Interviewer: The target is adenosine kinase from Bacteroidota.

Target sequence: MKKILGIGNALVDILIEIENDQILEQFGLQKGGMEMIDIEKKREIDQAIQHLPKKIASGGSTSNTIYGLARLGALAGYIGKIAKDEMGDFFRQDMIDAKIDVHTLYSDIDTGIATTFISSNGERTFATYLGAASTLSPEEIDINILKQYDIIHVEGYLIFNRELVLDICKKAKQCGRLISMDMASYNLVESMHDLVQDLVENYVDIIFANEDEARAYTGKEELEALEILSQHCDVAVVKLGARGSIAKVNGVVTHIDPVPGECIDTTGAGDIYAAGFLYGLMNDYDVKKSGALASRLGTACIQKIGARLEDHHFQL

Starting binder: RRRRDDDDDDEDEEEIEELMLALAKLMADWRNSGGGSGINPSEMMYAFAIVWNRLMRLLARRQ

Here is the predicted structure of the unmutated complex.
Amino acid sequence: MKKILGIGNALVDILIEIENDQILEQFGLQKGGMEMIDIEKKREIDQAIQHLPKKIASGGSTSNTIYGLARLGALAGYIGKIAKDEMGDFFRQDMIDAKIDVHTLYSDIDTGIATTFISSNGERTFATYLGAASTLSPEEIDINILKQYDIIHVEGYLIFNRELVLDICKKAKQCGRLISMDMASYNLVESMHDLVQDLVENYVDIIFANEDEARAYTGKEELEALEILSQHCDVAVVKLGARGSIAKVNGVVTHIDPVPGECIDTTGAGDIYAAGFLYGLMNDYDVKKSGALASRLGTACIQKIGARLEDHHFQL
Amino acid sequence: RRRRDDDDDDEDEEEIEELMLALAKLMADWRNSGGGSGINPSEMMYAFAIVWNRLMRLLARRQ
Repeated sequence: MKKILGIGNALVDILIEIENDQILEQFGLQKGGMEMIDIEKKREIDQAIQHLPKKIASGGSTSNTIYGLARLGALAGYIGKIAKDEMGDFFRQDMIDAKIDVHTLYSDIDTGIATTFISSNGERTFATYLGAASTLSPEEIDINILKQYDIIHVEGYLIFNRELVLDICKKAKQCGRLISMDMASYNLVESMHDLVQDLVENYVDIIFANEDEARAYTGKEELEALEILSQHCDVAVVKLGARGSIAKVNGVVTHIDPVPGECIDTTGAGDIYAAGFLYGLMNDYDVKKSGALASRLGTACIQKIGARLEDHHFQL
Repeated sequence: RRRRDDDDDDEDEEEIEELMLALAKLMADWRNSGGGSGINPSEMMYAFAIVWNRLMRLLARRQ
């Protein structure tokens, strides 16, 4: 059975519904905004919310994909960096409970936390401490771990760390492994276009993009964008939202029907889509079946708040 | 990799310039979205956090 390793930023997501803006004012957080907080503010917020009702979940883009793969029954591993603290223990145990091979790295600074305050009107205010995850370095990526897996799923957001993402990709190719990557966001593709081009042309075997990312990379739409991506990637998938998706696998184009559903929260939908599609590839599904699974999971994800699906969604 | 020669310093400065541009684009996109006009705010926050933190670490390496 094929094995897949994810490498990415390990975070713990904390979601807190608030009745009024007092806590936002207390910490100088602009309502509806996003703020990078330092360790001292993170610890003060943690103490202030300690007794409030909250939802806690493991997060991070690639960790969402690997969790989905493991819940589907795939043999999966994960490399991420946390601290030896309560939230790091939570993250690690959550992955272990899903039967993921967790290759945990440890930092001297606190585990990364993304705290989201949800106001009564639904507006979200973010206070994020990337923490331990931000310290992941090339020296910590052990090629002997990569050798244990057939596919290395590299978090697209690591592209913002040129040194790290290139090191991971070079090591994966050195040991002859397939590289899978989601383009992550159109902002990333626009900002880092030359690096994204280098990765797509020279390293990535399996590429996922939505319409905006594909346009940002290729300057083209839909099938034309797919053709350009497929020139270098044996598997290319362009997601079209409510219109489904298109894939070109080993030169064959497949149209994948949408799975309709009410959109409540798109958080994690791309991550879980990749999980379904990769699961299909790893288990010798044809492309249409792989895309159908990916689409079903993606739609299940958008119909709820947050990135984590319940066990019944993973029934095959 | 603690090697800090002239080539590494040049590569860091190029990456710093890329990240400053990325940060500027992310801030502009956040402002233009109207704070909820169909852009996923969690994805914007995640990208911002990663860019900002990487930039800060490279700036701290400057010597």

Designer: All structures and effects on binding here are computed predictions, not measurements.

Interviewer: The first step mutates the binder with R2->Q, N53->H and R61->Q. What happens?

Designer: Predicted affinity is much lower. On helix 2, H53 adds a hydrogen bond to target S134, but Q61 loses the salt bridge to target E163. Loop position 2 has no stable contact either way. The missing bridge may matter, though no mutation is isolated.

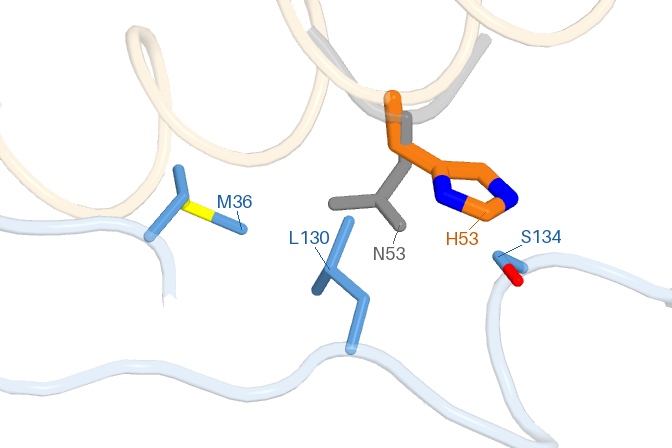
N53->H, with the old side chain gray, the new one orange, and target M36, L130 and S134 blue. Only one of the repeated predictions is pictured each time, with dashes for its possible hydrogen bonds; the text follows the consensus of the predictions, so the two can differ.

Interviewer: What about I50->M, on helix 2?

Designer: It is expected to hurt. Isoleucine rests against target Y157 and F160. Methionine also reaches target N9 and L130, but binder Y46 loses its hydrogen bond to the target's S61 backbone. Perhaps the longer chain shifts the helix.

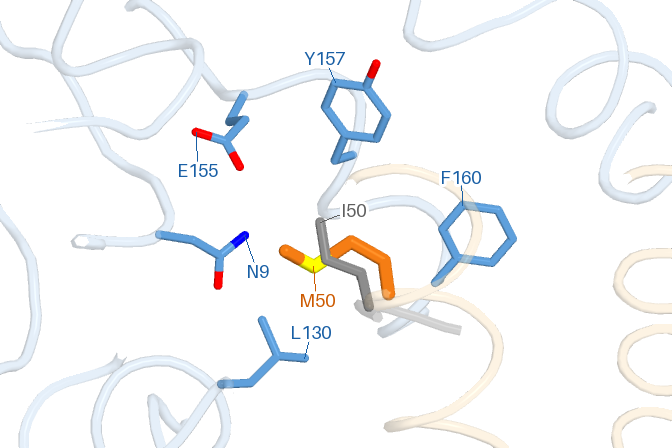
I50->M among target N9, L130, Y157 and F160.

Interviewer: And N40->S, E43->D and I50->L together?

Designer: A large predicted loss. Loop residue N40 hydrogen-bonds to target T266 and T267, whereas serine only grazes T266. Position 43 still just brushes target Y157, and L50 keeps the aromatic contacts. The lost loop bonds plausibly contribute.

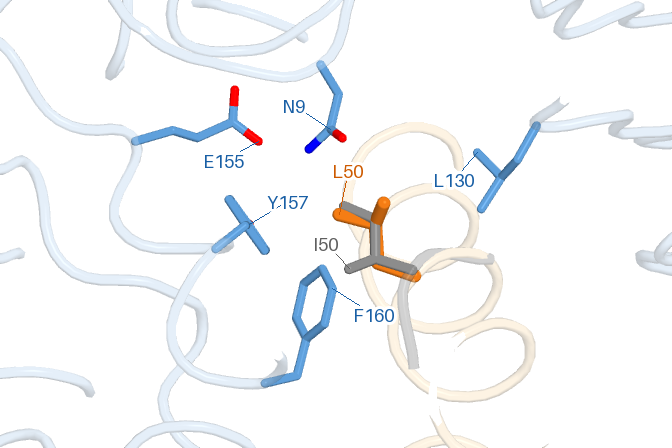
I50->L beside target L130, Y157 and F160.

Interviewer: How do E15->L, E18->I and L26->I fare on helix 1?

Designer: They are predicted to be strongly deleterious. Both glutamates hold target R162, E15 through its backbone and E18 through a salt bridge, and hydrocarbon side chains can form neither bond. I26 also has less contact with target N187 than leucine does.

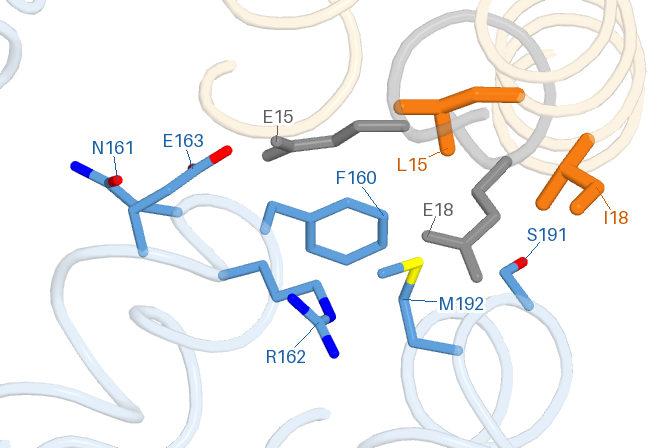
E18->I and E15->L near target R162, S191 and M192.

Interviewer: What of D29->I, F48->W and A49->D?

Designer: Predicted affinity is far lower. Originally, D29 on helix 1 hydrogen-bonds to target Y186 and N187, while F48 and A49 on helix 2 lie against target M36. The variant cannot be placed reliably, so its contacts are unknown. Burying a charge beside methionine could be costly.

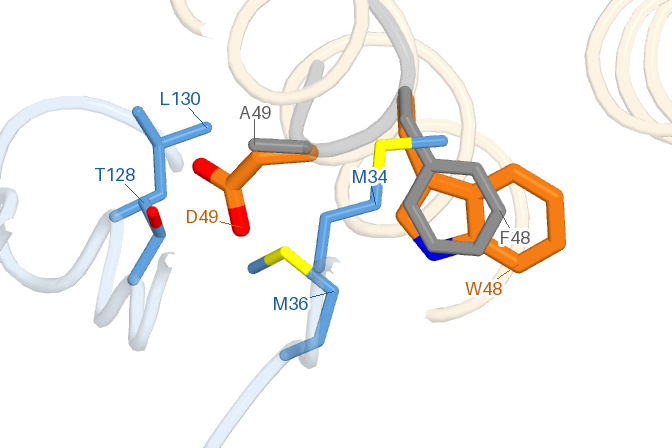
A49->D and F48->W, overlaid on the earlier design's pose, by target M34 and M36.

Interviewer: And F48->Y alone?

Designer: That is expected to hurt badly. Phenylalanine touches target M34 and M36, but tyrosine keeps only M36, and binder E15 and Y46 lose their bonds to the target backbone. The hydroxyl may suit this greasy patch poorly.

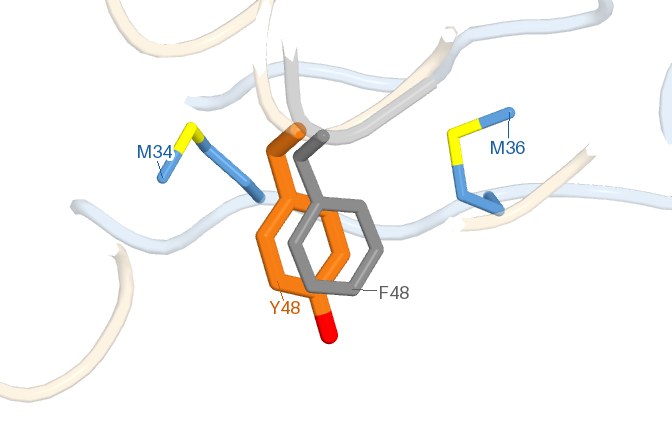
F48->Y with target M34 and M36.

Interviewer: What do R4->E, L19->M and S42->A do?

Designer: They give a predicted loss, so the starting binder remains the current lead. Loop position 4 has no lasting contact. M19 adds target M192 to its F160 contact, and A42 settles against target F126, but binder E15 loses its backbone bond. These contacts don't single out a cause.

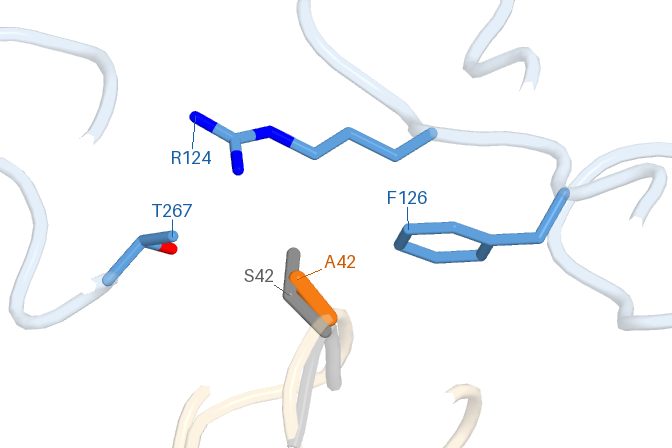
S42->A near target R124, F126 and T267.

Interviewer: How about V51->A, on helix 2?

Designer: A predicted gain, and this becomes the current lead. Alanine still touches target F160, while neighbouring I50 now reaches target N9. The smaller side chain probably lets the helix sit more snugly.

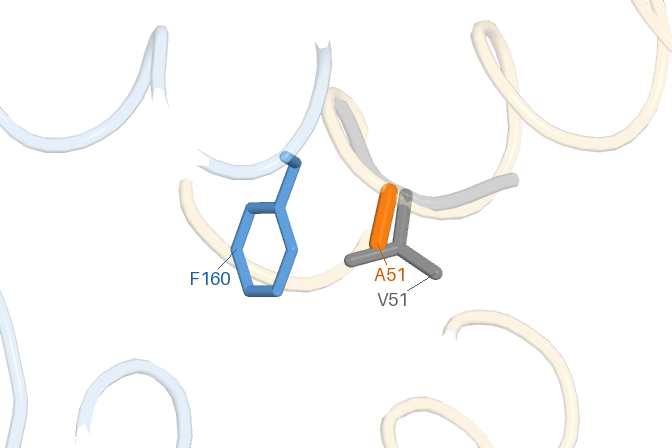
V51->A beside target F160.

Interviewer: On that background, what about E15->Q, E18->Q and S42->Q?

Designer: The step is predicted to be neutral and isn't kept. Q15 touches target R162 without the backbone bond. Q18 trades its salt bridge for hydrogen bonds to target D194 and the S191 backbone, which may compensate. Position 42 stays against target F126.

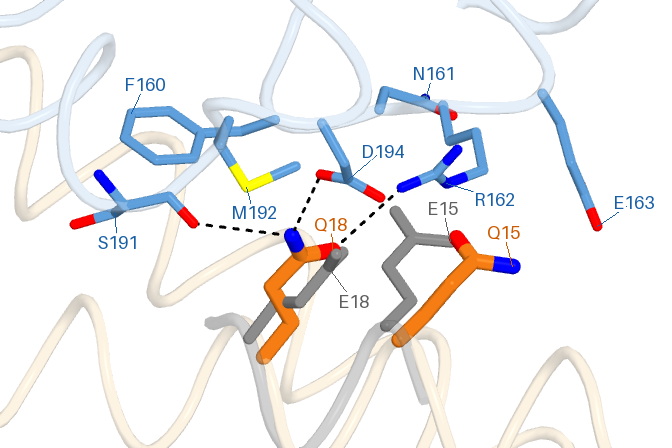
E18->Q and E15->Q with target R162, S191 and D194.

Interviewer: And E15->Q, M27->V and I50->S?

Designer: Predicted affinity is lower. Q15 again lacks the backbone bond, and position 27 on helix 1 loses a faint contact with target M34. S50 scarcely reaches target N9, L130, Y157 and F160, which surround isoleucine. Underfilling that largely hydrophobic pocket is a likely contributor.

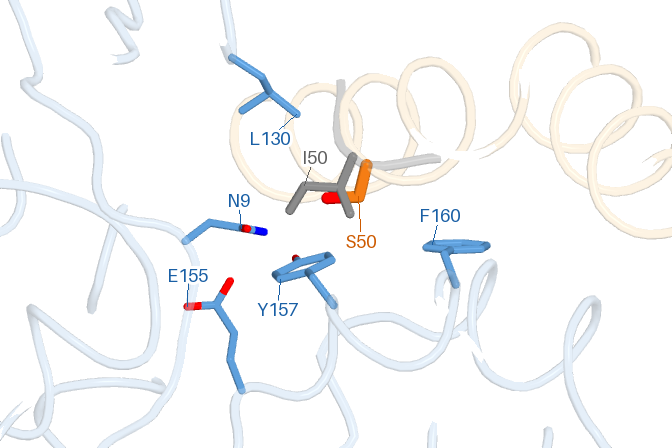
I50->S among target N9, L130, Y157 and F160.

Interviewer: What does I50->L do by itself?

Designer: It is predicted to be deleterious. Leucine keeps target N9, L130 and Y157 but loses F160. Since the two side chains are the same size, isoleucine's branching close to the backbone seems to matter.

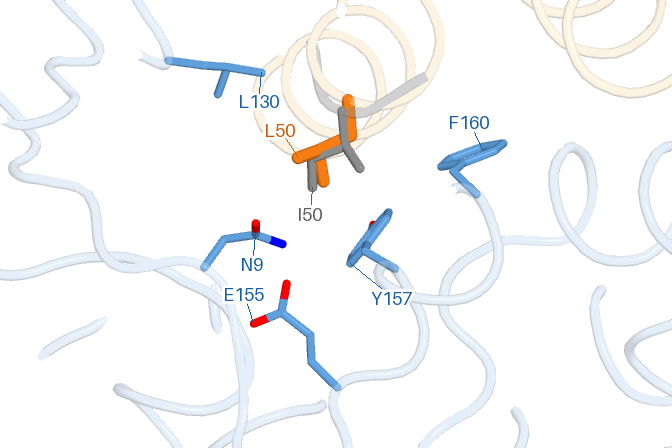
I50->L with target N9, L130, Y157 and F160.

Interviewer: What about K25->S, M45->A and R57->M?

Designer: Together they are expected to help, and all three join V51->A in the current lead. On helix 1, position 25 exchanges a salt bridge with target E190 for a hydrogen bond to target N187. On helix 2, A45 keeps target M34 and F126, while binder A49 takes over the contact with target T128. M57 gives up arginine's contacts with target S134 and T135. Smaller residues may allow a closer fit, but the credit can't be divided.

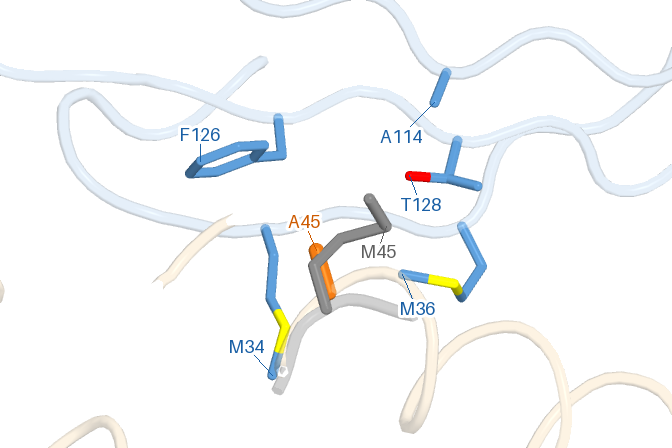
M45->A near target M34, F126 and T128.

Interviewer: And I39->M, in the loop?

Designer: Predicted affinity is essentially unchanged, so the current lead stands. Isoleucine has no stable partner; methionine reaches target S185, apparently to little effect.

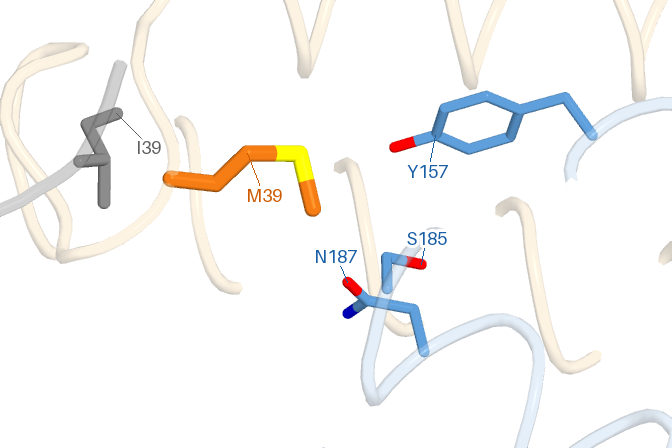
I39->M by target Y157, S185 and N187.

Interviewer: How does S42->Q fare alone?

Designer: It is predicted to be neutral and is left out. Early in helix 2, either side chain lies against target F126 and T267, so the extra length seems to add nothing.

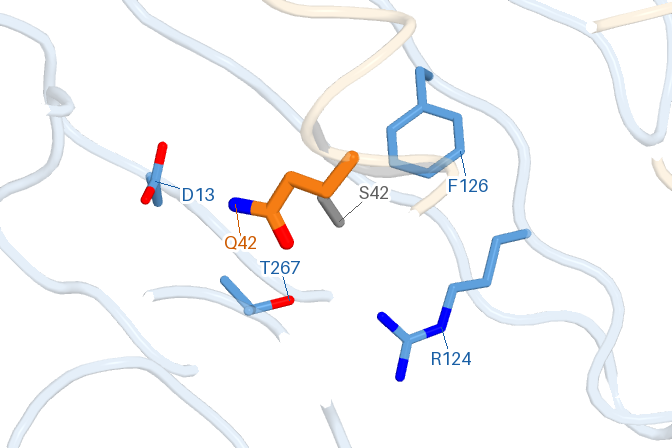
S42->Q beside target R124, F126 and T267.

Interviewer: What of S25->N, W30->Q and S42->I?

Designer: They are expected to hurt. N25 loses the hydrogen bond to target N187. On helix 1, W30 covers target G33, M34 and F126; glutamine keeps only M34, though it bonds to the target's G32 backbone. I42 retains serine's partners, so I suspect the other two mutations.

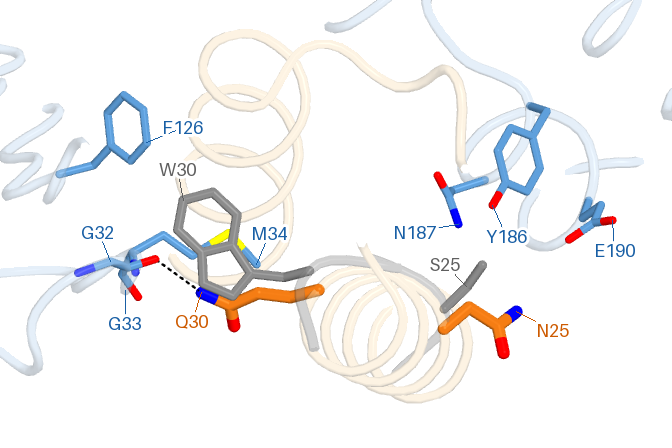
W30->Q and S25->N with target G32, M34, F126 and N187.

Interviewer: And E18->Q alone?

Designer: No real change is predicted, and it isn't kept. Hydrogen bonds to target R162 and D194 replace the salt bridge to R162, suggesting that polarity is enough here without charge.

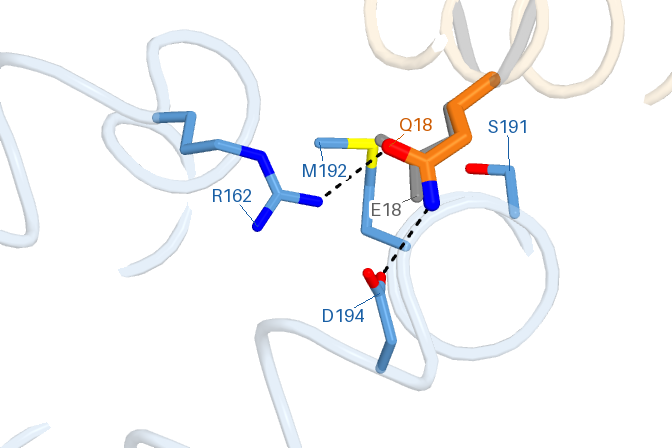
E18->Q among target R162, S191, M192 and D194.

Interviewer: Which design comes out best overall?

Designer: The one carrying K25->S, M45->A, V51->A and R57->M. Its predicted affinity is much higher than the starting binder's, and its interface is confidently modelled.

Final binder: RRRRDDDDDDEDEEEIEELMLALASLMADWRNSGGGSGINPSEMAYAFAIAWNRLMMLLARRQ

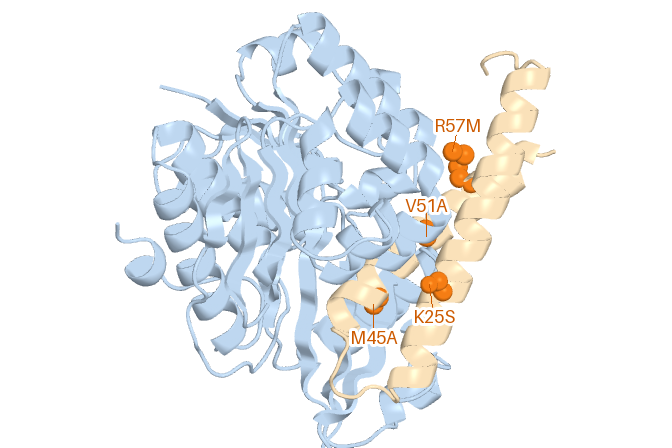
The final complex, with the target pale blue, the binder pale orange and the mutated side chains as orange spheres.

Interviewer: So what does this target want from a binder?

Designer: The predictions favor a closely fitted hydrophobic centre. Binder I50 fills the pocket by target Y157 and F160, binder F48 spans target M34 and M36, and binder W30 covers target G33, M34 and F126. Binder Y46, never mutated, packs against target Y157 and bonds to target E155. Alanine is favored at binder position 51, while A45 and S25 are supported only in combination with M57.

Around that centre, they favor polar partners: binder E15 and either glutamate or glutamine at 18 for target R162, binder S25 and D29 for target N187, binder N40 for target T266 and T267, and binder R61 for target E163. Much of that evidence comes from combined mutations.

They argue against tyrosine at binder position 48 and methionine or leucine at 50. Less certainly, they also disfavor serine at 50, a charge at 49, and hydrophobic replacements for those polar partners.